Side-chain substitutions in a nanobody against a Bro-N domain protein

The target is a Bro-N domain-containing protein from Bacteroidales, possibly just one domain of it. The site combines a loop near the N-terminus with two stretches where loop meets helix.

Target sequence: MENRGYITITGLENKDEQPIVSVKIENGNVWMTKHELARLFGVFVQTIDANVRSIFKSRLLYDGDVTTTEKQDKSIVTYYNLEAIIFLSFRINTYCTKLFREWVLNSLCEHKRLQEKKPEVLVVFNPGSNRTTISYN

Starting nanobody: EVQLVESGGGLVQPGGSLRLSCAASGFNLEYYFMSWVRQAPGKGLEWVATIGMAPGDTDYVDSVKGRFTISRDNAKKSLYLQMNSLRAEDTAVYYCAKLKNGPYEIEYRGQGTLVTVSS

Structure prediction before any mutation:
């Protein structure tokens, strides 16, 4: 699967710098395998499996809404979207999940701050027109 | 500098218990998979147990499942191995190991602590 975005955490070994969470969203989403999620969050793959099964069993998310599959050679690969990844990050308690959750919260707060920034309303008259154009600053 | 110092080994009778400790320094224990491996006299290294970053995220070699418990204390920068129901075949030098890239590749190991299980 190509153009599925990514989530990476770098700088964990460098005590003099803060770790960096890098997220690339493609077509409004990020799609990751359970093995990639296990690596990202610092847990065994069976921990990802158990949490995914628990989420679907409890009907917090539905597999049809947050997964897609792709045939690779003789196997089927399942990808989990950003919503599933975020749910997993709140169920699993590692330093890596904490960093990702902080990235999520900071991203939400920055987005809300930009949405709450009031544009200046400009009234523009075009000579020879009865229309008023309103533009935002 | 990464340092791993094992302690808690000794002589114990079959069916007995020991708790091994590993003091870690030079890195943040909390960011890594950690393992116990062992080497019986005249044998190669055998993987015993690995713990991931999450509490309870553990895996064990079949021969020790239900008898050994790996744990960590990130605040004390320590790794532990609780060994119960010890058997003669558990006799080995036990090493604490820091893993490099997930749960499989040893990057550093300590000097080891000897466990002898004998009547």
């Amino acid at each position: 699967m190509e153009n599925r975005g990514y989530i990476t955490i770098t700088g964990l070994e460098n005590k003099d710098e803060q770790p960096i969470v890098s997220v690339k969203i493609e077509n409004g989403n990020v799609w990751m395998t359970k093995h990639e999620l296990a690596r990202l969050f610092g847990v065994f793959v069976q921990t990802i499996d158990a949490n995914v099964r628990s989420i679907f069993k409890s009907r917090l998310l539905y597999d049809g809404d947050v997964t897609t599959t792709e045939k690779q050679d003789k196997s089927i690969v399942t990808y989990y979207n950003l919503e599933a990844i975020i749910f997993l990050s709140f169920r699993i308690n590692t330093y890596c999940t904490k960093l990702f959750r902080e990235w999520v919260l900071n991203s939400l707060c920055e987005h809300k701050r930009l949405q709450e920034k009031k544009p200046e309303v400009l009234v523009v008259f075009n000579p020879g027109s009865n229309r008023t154009t309103i533009s935002y600053n | 500098e990464v340092q791993l110092v094992e302690s808690g080994g000794g002589l114990v009778q079959p069916g007995g218990s020991l708790r091994l400790s590993c003091a870690a320094s030079g890195f943040n224990l909390e960011y890594y998979f950690m393992s116990w491996v062992r080497q019986a006299p005249g044998k190669g290294l055998e993987w015993v147990a690995t713990i991931g970053m999450a509490p309870g995220d553990t895996d064990y070699v079949d021969s020790v499942k239900g008898r050994f418990t790996i744990s960590r204390d990130n605040a004390k920068k320590s790794l532990y191995l609780q060994m119960n129901s010890l058997r003669a075949e558990d006799t080995a030098v036990y090493y604490c190991a820091k893993l490099k890239n997930g749960p499989y590749e040893i990057e550093y190991r300590g000097q080891g602590t000897l466990v002898t299980v004998s009547s």

Numbering runs sequentially along each chain, without an antibody scheme. Nobody has measured binding here, so every structure and outcome is a computed prediction. Each variant is compared with its parent, the best design up to that point.

The first substitution is Y32→F in the binder's CDR1. The starting design cannot be placed reliably on the target, so the tyrosine has no contacts to describe. The binder bearing Y32→F is predicted to stick better and becomes the parent. F32 rests against target E13, suggesting that the ring is useful here without its hydroxyl.

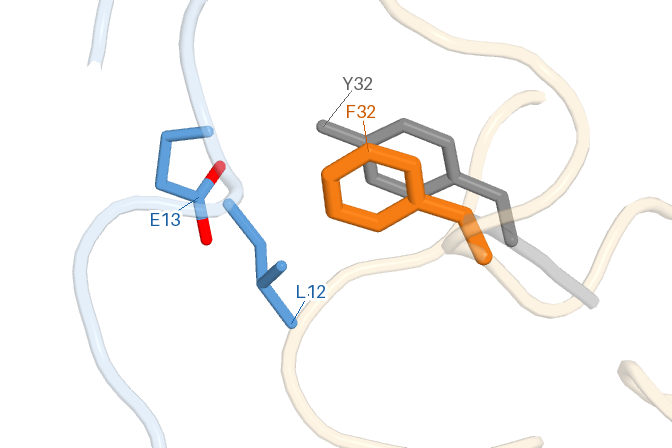
Y32→F beside target L12 and E13, with the old side chain gray, the new one orange and target residues blue. Only one of the repeated predictions is pictured each time, with dashes for its possible hydrogen bonds; the text counts only contacts that most of the models share.

Next come D59→Y in CDR2 and P103→Y in CDR3, replacing residues that both lie against target F44. Predicted binding verdict: much worsened, so the parent stays. No dependable pose emerges. The added rings may crowd F44, though neither can be blamed individually.

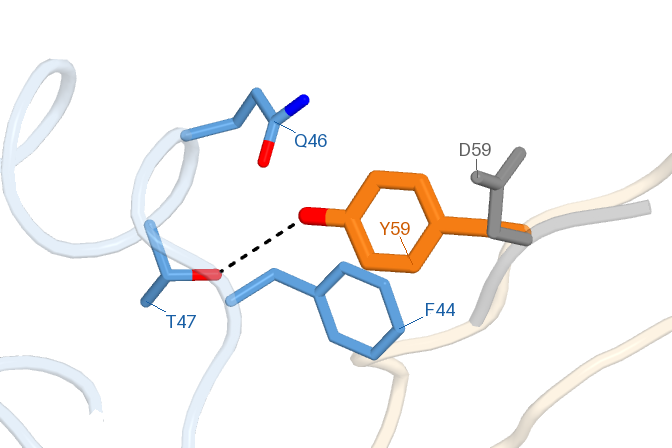
D59→Y with target F44, Q46 and T47.

Y31→R changes a CDR1 tyrosine that contacts target L12 and Y95 and hydrogen-bonds to the latter. According to the prediction, it makes the binder far better at holding the target, and it is carried forward. Arginine keeps those interactions, reaches target P19 and hydrogen-bonds to the backbone of L12 and N14. Its long side chain ends in hydrogen-bond donors, which probably suit the loop's exposed carbonyls. Binder E30 also meets target Y95, while target E13 loses both its salt bridge to binder K98 and its like-charge encounter with binder E107.

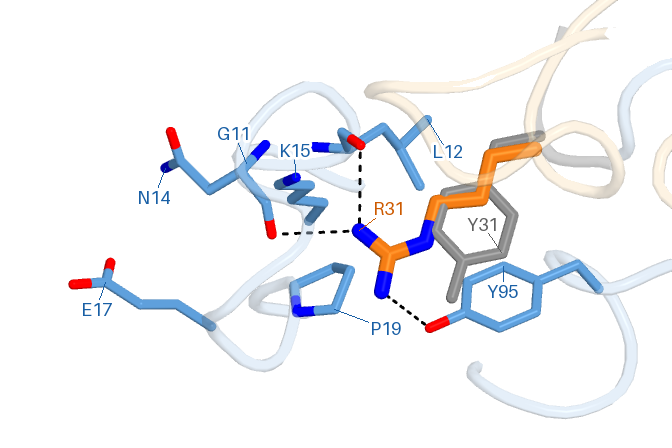
Y31→R among target L12, N14, P19 and Y95.

G26→E adds an acid where CDR1 only grazes target K15. The expected effect on binding is a wash, and the parent keeps glycine. Glutamate also just brushes the lysine, so the opposite charges apparently never pair usefully.

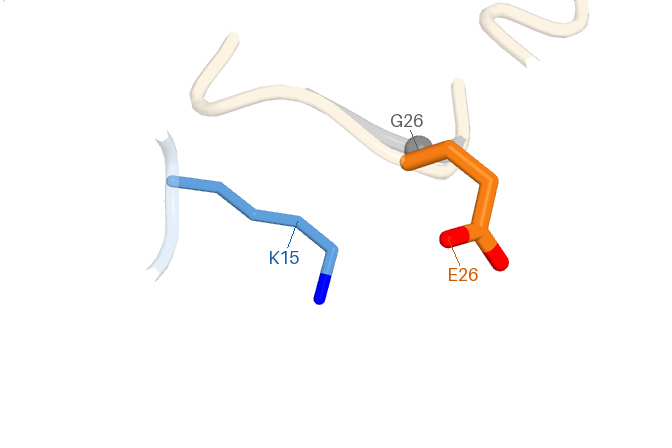
G26→E near target K15.

M53→V alters a CDR2 methionine that lies against target G42, T94 and C96 and shares a backbone-to-backbone hydrogen bond with G42. This variant is predicted to stick far worse and is dropped. It has no reliable placement, perhaps because a short, beta-branched side chain cannot fill the space methionine reaches.

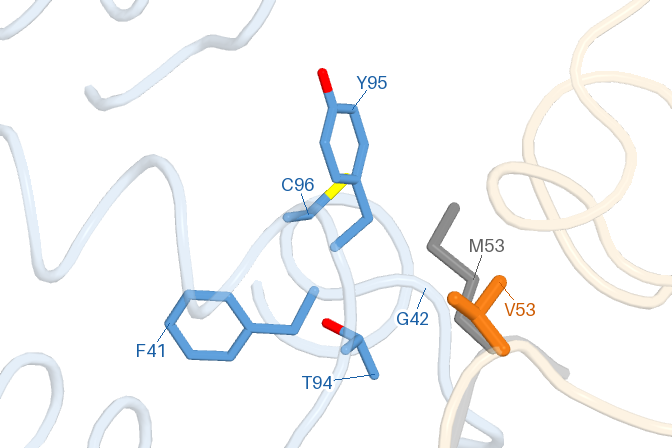
M53→V with target G42, T94 and C96.

E30→M replaces the CDR1 glutamate resting on target Y95. The computed verdict is weaker binding, so E30 stays. Methionine still touches Y95, but binder N28 loses target K15. A small shift in CDR1 could be responsible, although the contacts leave the cause unclear.

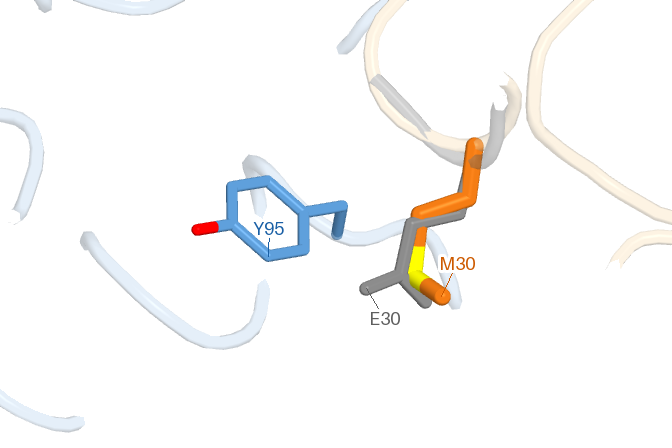
E30→M beside target Y95.

G26→V and F32→I arrive together, at the glycine grazing target K15 and the ring that now contacts target L12 and E13. According to the prediction, the pair holds the target far worse, and neither is kept. V26 finds no lasting contact, and I32 touches only E13. Binder N28 and E30 lose their partners, and R31 loses its bond to target N14, while binder K98 and E107 return to E13. CDR1 seems to be unseated, possibly by either substitution.

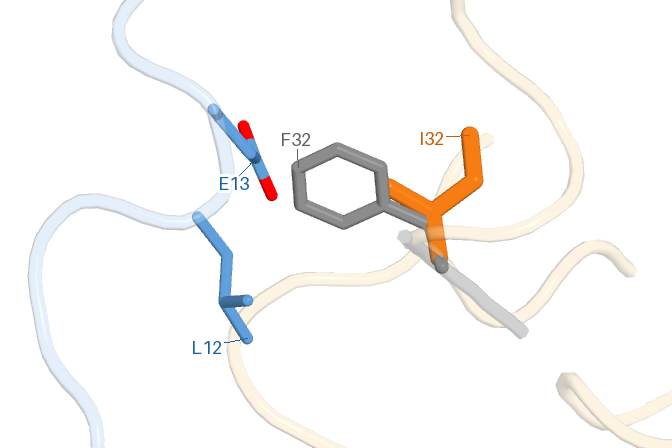
F32→I with target L12 and E13.

Another variant combines R31→Y, at the arginine bonded to the target's N-terminal loop, with D59→S, at the aspartate touching target F44. The prediction is a large impairment, leaving the parent in place. S59 still meets F44, and Y31 retains target L12 and Y95, but P19 and the backbone bonds are lost. Binder E30 also leaves Y95, and binder E107 approaches target E13. This largely reverses the earlier arginine gain, making position 31 the likelier cause.

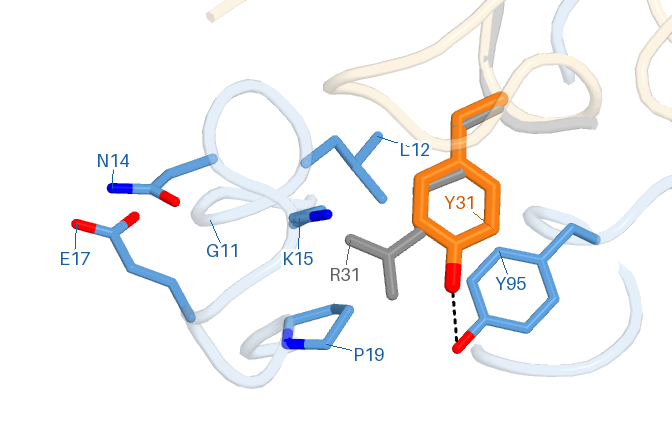
R31→Y among target L12, N14, P19 and Y95.

R31→L, on its own, puts a hydrophobic side chain where arginine spans target L12, N14, P19 and Y95. The binder bearing it is expected to stick far worse and is set aside. Leucine touches only Y95, binder N28 and E30 lose their contacts, and binder E107 again nears target E13. Hydrophobic packing apparently cannot replace arginine's reach and hydrogen bonds.

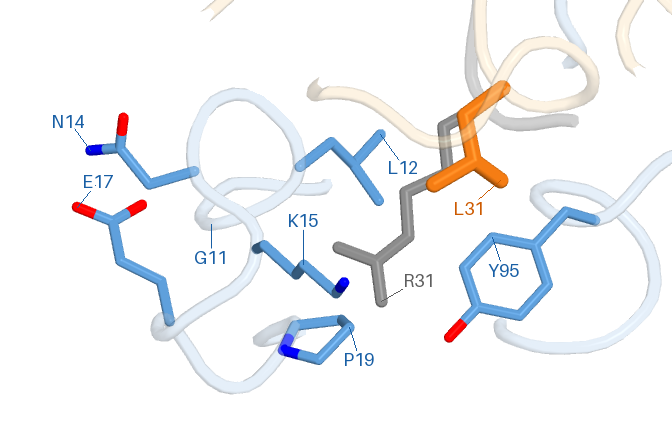
R31→L with target L12, N14, P19 and Y95.

F32→V exchanges the ring lying against target L12 and E13 for a small branched side chain. Modelled binding verdict: worsened, so F32 remains. Valine makes no persistent contact, presumably because it is too short to reach the loop.

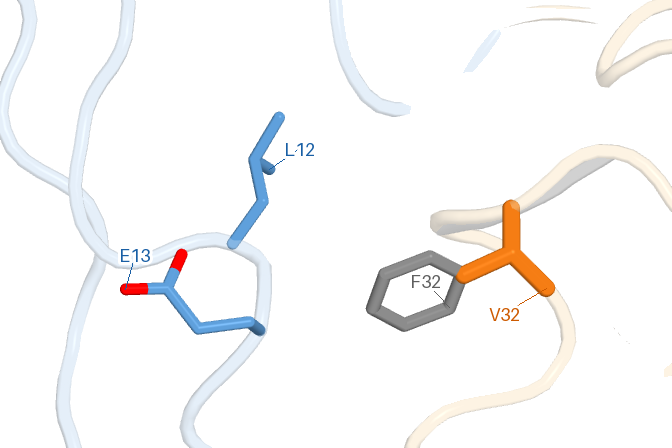
F32→V near target L12 and E13.

E30→R reverses the charge next to target Y95, while D57→E lengthens a CDR2 aspartate that contacts target V43 and F44 and hydrogen-bonds to T47 and the F44 backbone. The prediction has this pair holding the target far worse, and both are discarded. The new residues keep their predecessors' contacts, and only binder N28's contact with target K15 disappears. That does little to explain so large a drop.

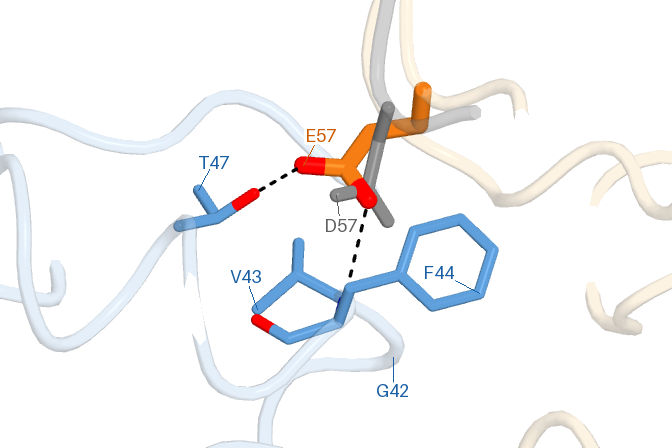
D57→E with target V43, F44 and T47.

R31→L is then paired with D59→E, changing the loop-binding arginine and the aspartate beside target F44. A large impairment is predicted, and the parent stands. E59 keeps F44 and adds packing and a hydrogen bond with target Q46. L31 touches target L12 and Y95 without hydrogen bonds, and binder N28 and E30 disengage. Any benefit from Q46 is probably outweighed by losing arginine.

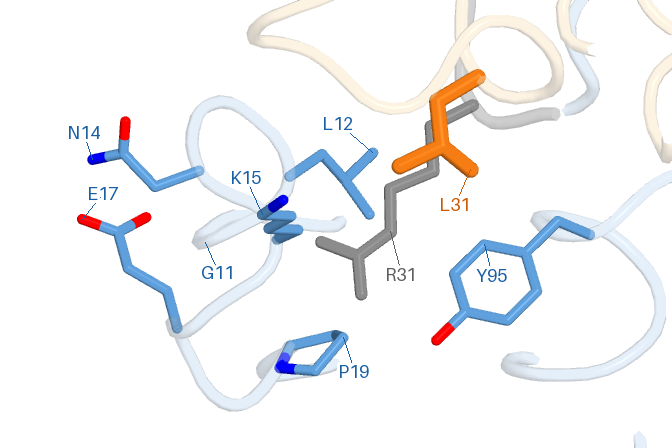
R31→L beside target L12, N14, P19 and Y95.

A54→Y and D57→I both fall in CDR2. The alanine skims target G42, V43 and I92 through T94, while the aspartate hydrogen-bonds to target F44 and T47. This variant is predicted to stick far worse and is not retained. It cannot be positioned with confidence. Tyrosine may be too bulky for the space, and isoleucine's side chain cannot hydrogen-bond, so either could be responsible.

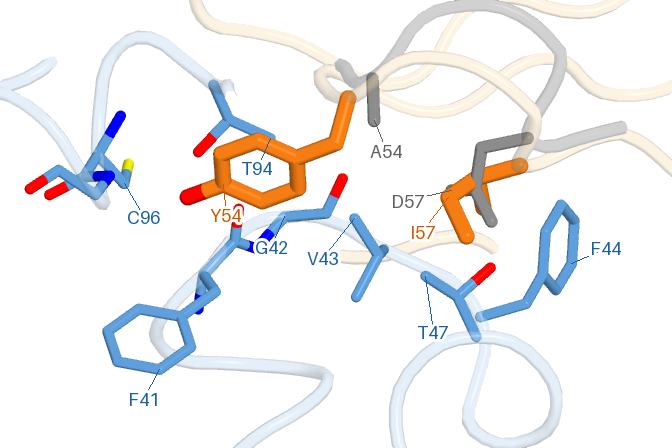
A54→Y and D57→I laid onto the parent's pose, with target G42, V43, F44, T47 and T94.

M53→Q changes the methionine against target G42, T94 and C96, and E107→D shortens a CDR3 acid that currently has no stable contact. Predicted binding verdict: improved, and both enter the parent. Q53 keeps methionine's contacts and adds hydrogen bonds to the backbone of target Y95 and C96, plausibly because it offers similar reach with a polar tip. D107 sits near the like charge of target E13, but binder K98 regains its salt bridge there. The gain cannot be assigned to either substitution alone.

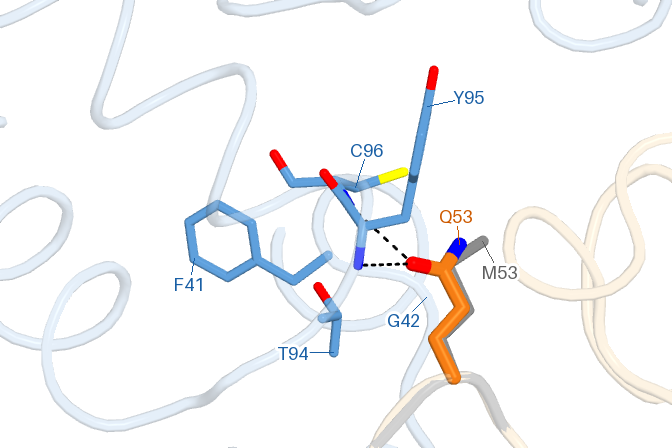
M53→Q with target G42, T94, Y95 and C96.

R31→S puts a small polar residue in place of the arginine bonded to target L12, N14 and Y95. According to the prediction, it weakens the binder's hold, so arginine stays. Serine touches only L12, and binder N28 loses target K15. Polarity without length appears insufficient.

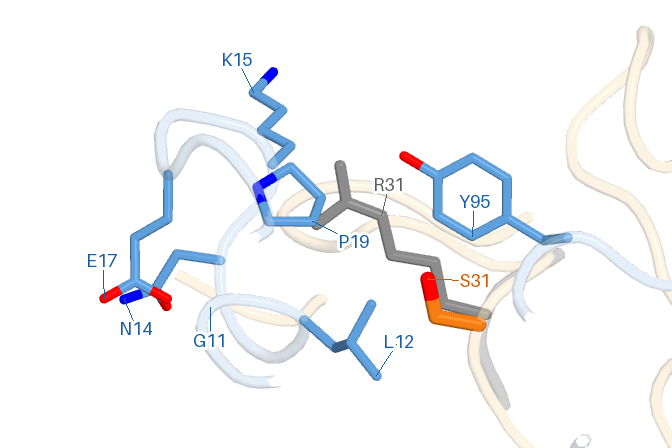
R31→S among target L12, N14, P19 and Y95.

R31→Q and Q53→T change the side chains that bond to the target backbone at L12 and N14, and at Y95 and C96, respectively. The expected result is a large impairment, and the variant is dropped. No trustworthy pose remains. Threonine is short and beta-branched like the earlier valine, and glutamine lacks arginine's reach and charge, so both may contribute.

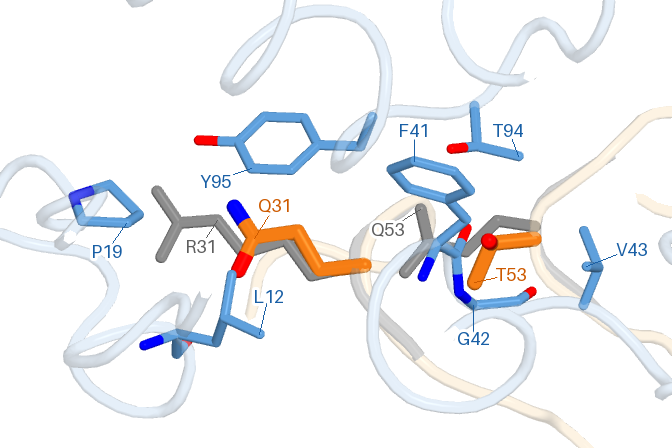
R31→Q and Q53→T laid onto the parent's pose, with target L12, P19, G42, T94 and Y95.

The best design overall carries Y31→R, Y32→F, M53→Q and E107→D. It is predicted to bind far better than the start, with a confidently modelled interface.

Final sequence: EVQLVESGGGLVQPGGSLRLSCAASGFNLERFFMSWVRQAPGKGLEWVATIGQAPGDTDYVDSVKGRFTISRDNAKKSLYLQMNSLRAEDTAVYYCAKLKNGPYEIDYRGQGTLVTVSS

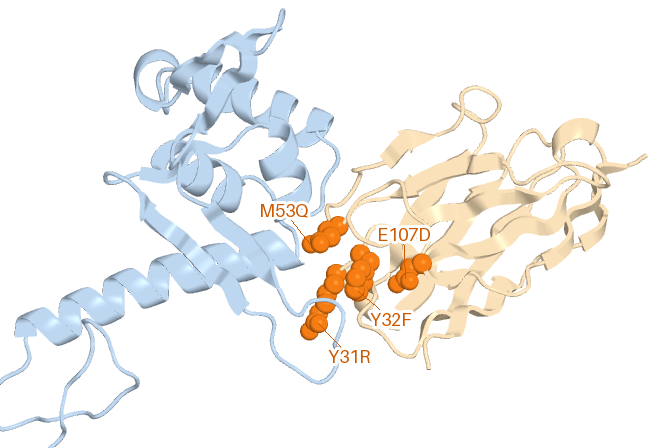
The final complex, with the target pale blue, the binder pale orange and side chains that differ from the start as orange spheres.

For this target, the predictions favor long side chains that can hydrogen-bond to its backbone. Arginine at binder position 31 is the clearest case, linking the target's N-terminal loop to Y95. Around it, they favor phenylalanine at 32 against target L12 and E13, and glutamate at 30 against Y95, with binder N28 meeting target K15. Position 53 appears to need length without beta-branching, as in methionine or glutamine, the latter favored in combination with D107.

Target F44 is surrounded by binder F33, T50, D57, D59 and P103, with D57 supplying hydrogen bonds, while binder K98 pairs with target E13. The predictions argue against tyrosine, leucine or serine at 31, and against short branched residues at 32 or 53. Less certainly, since the evidence comes from paired substitutions, they favor keeping aspartate at 57 and avoiding bulky rings at 54, 59 and 103.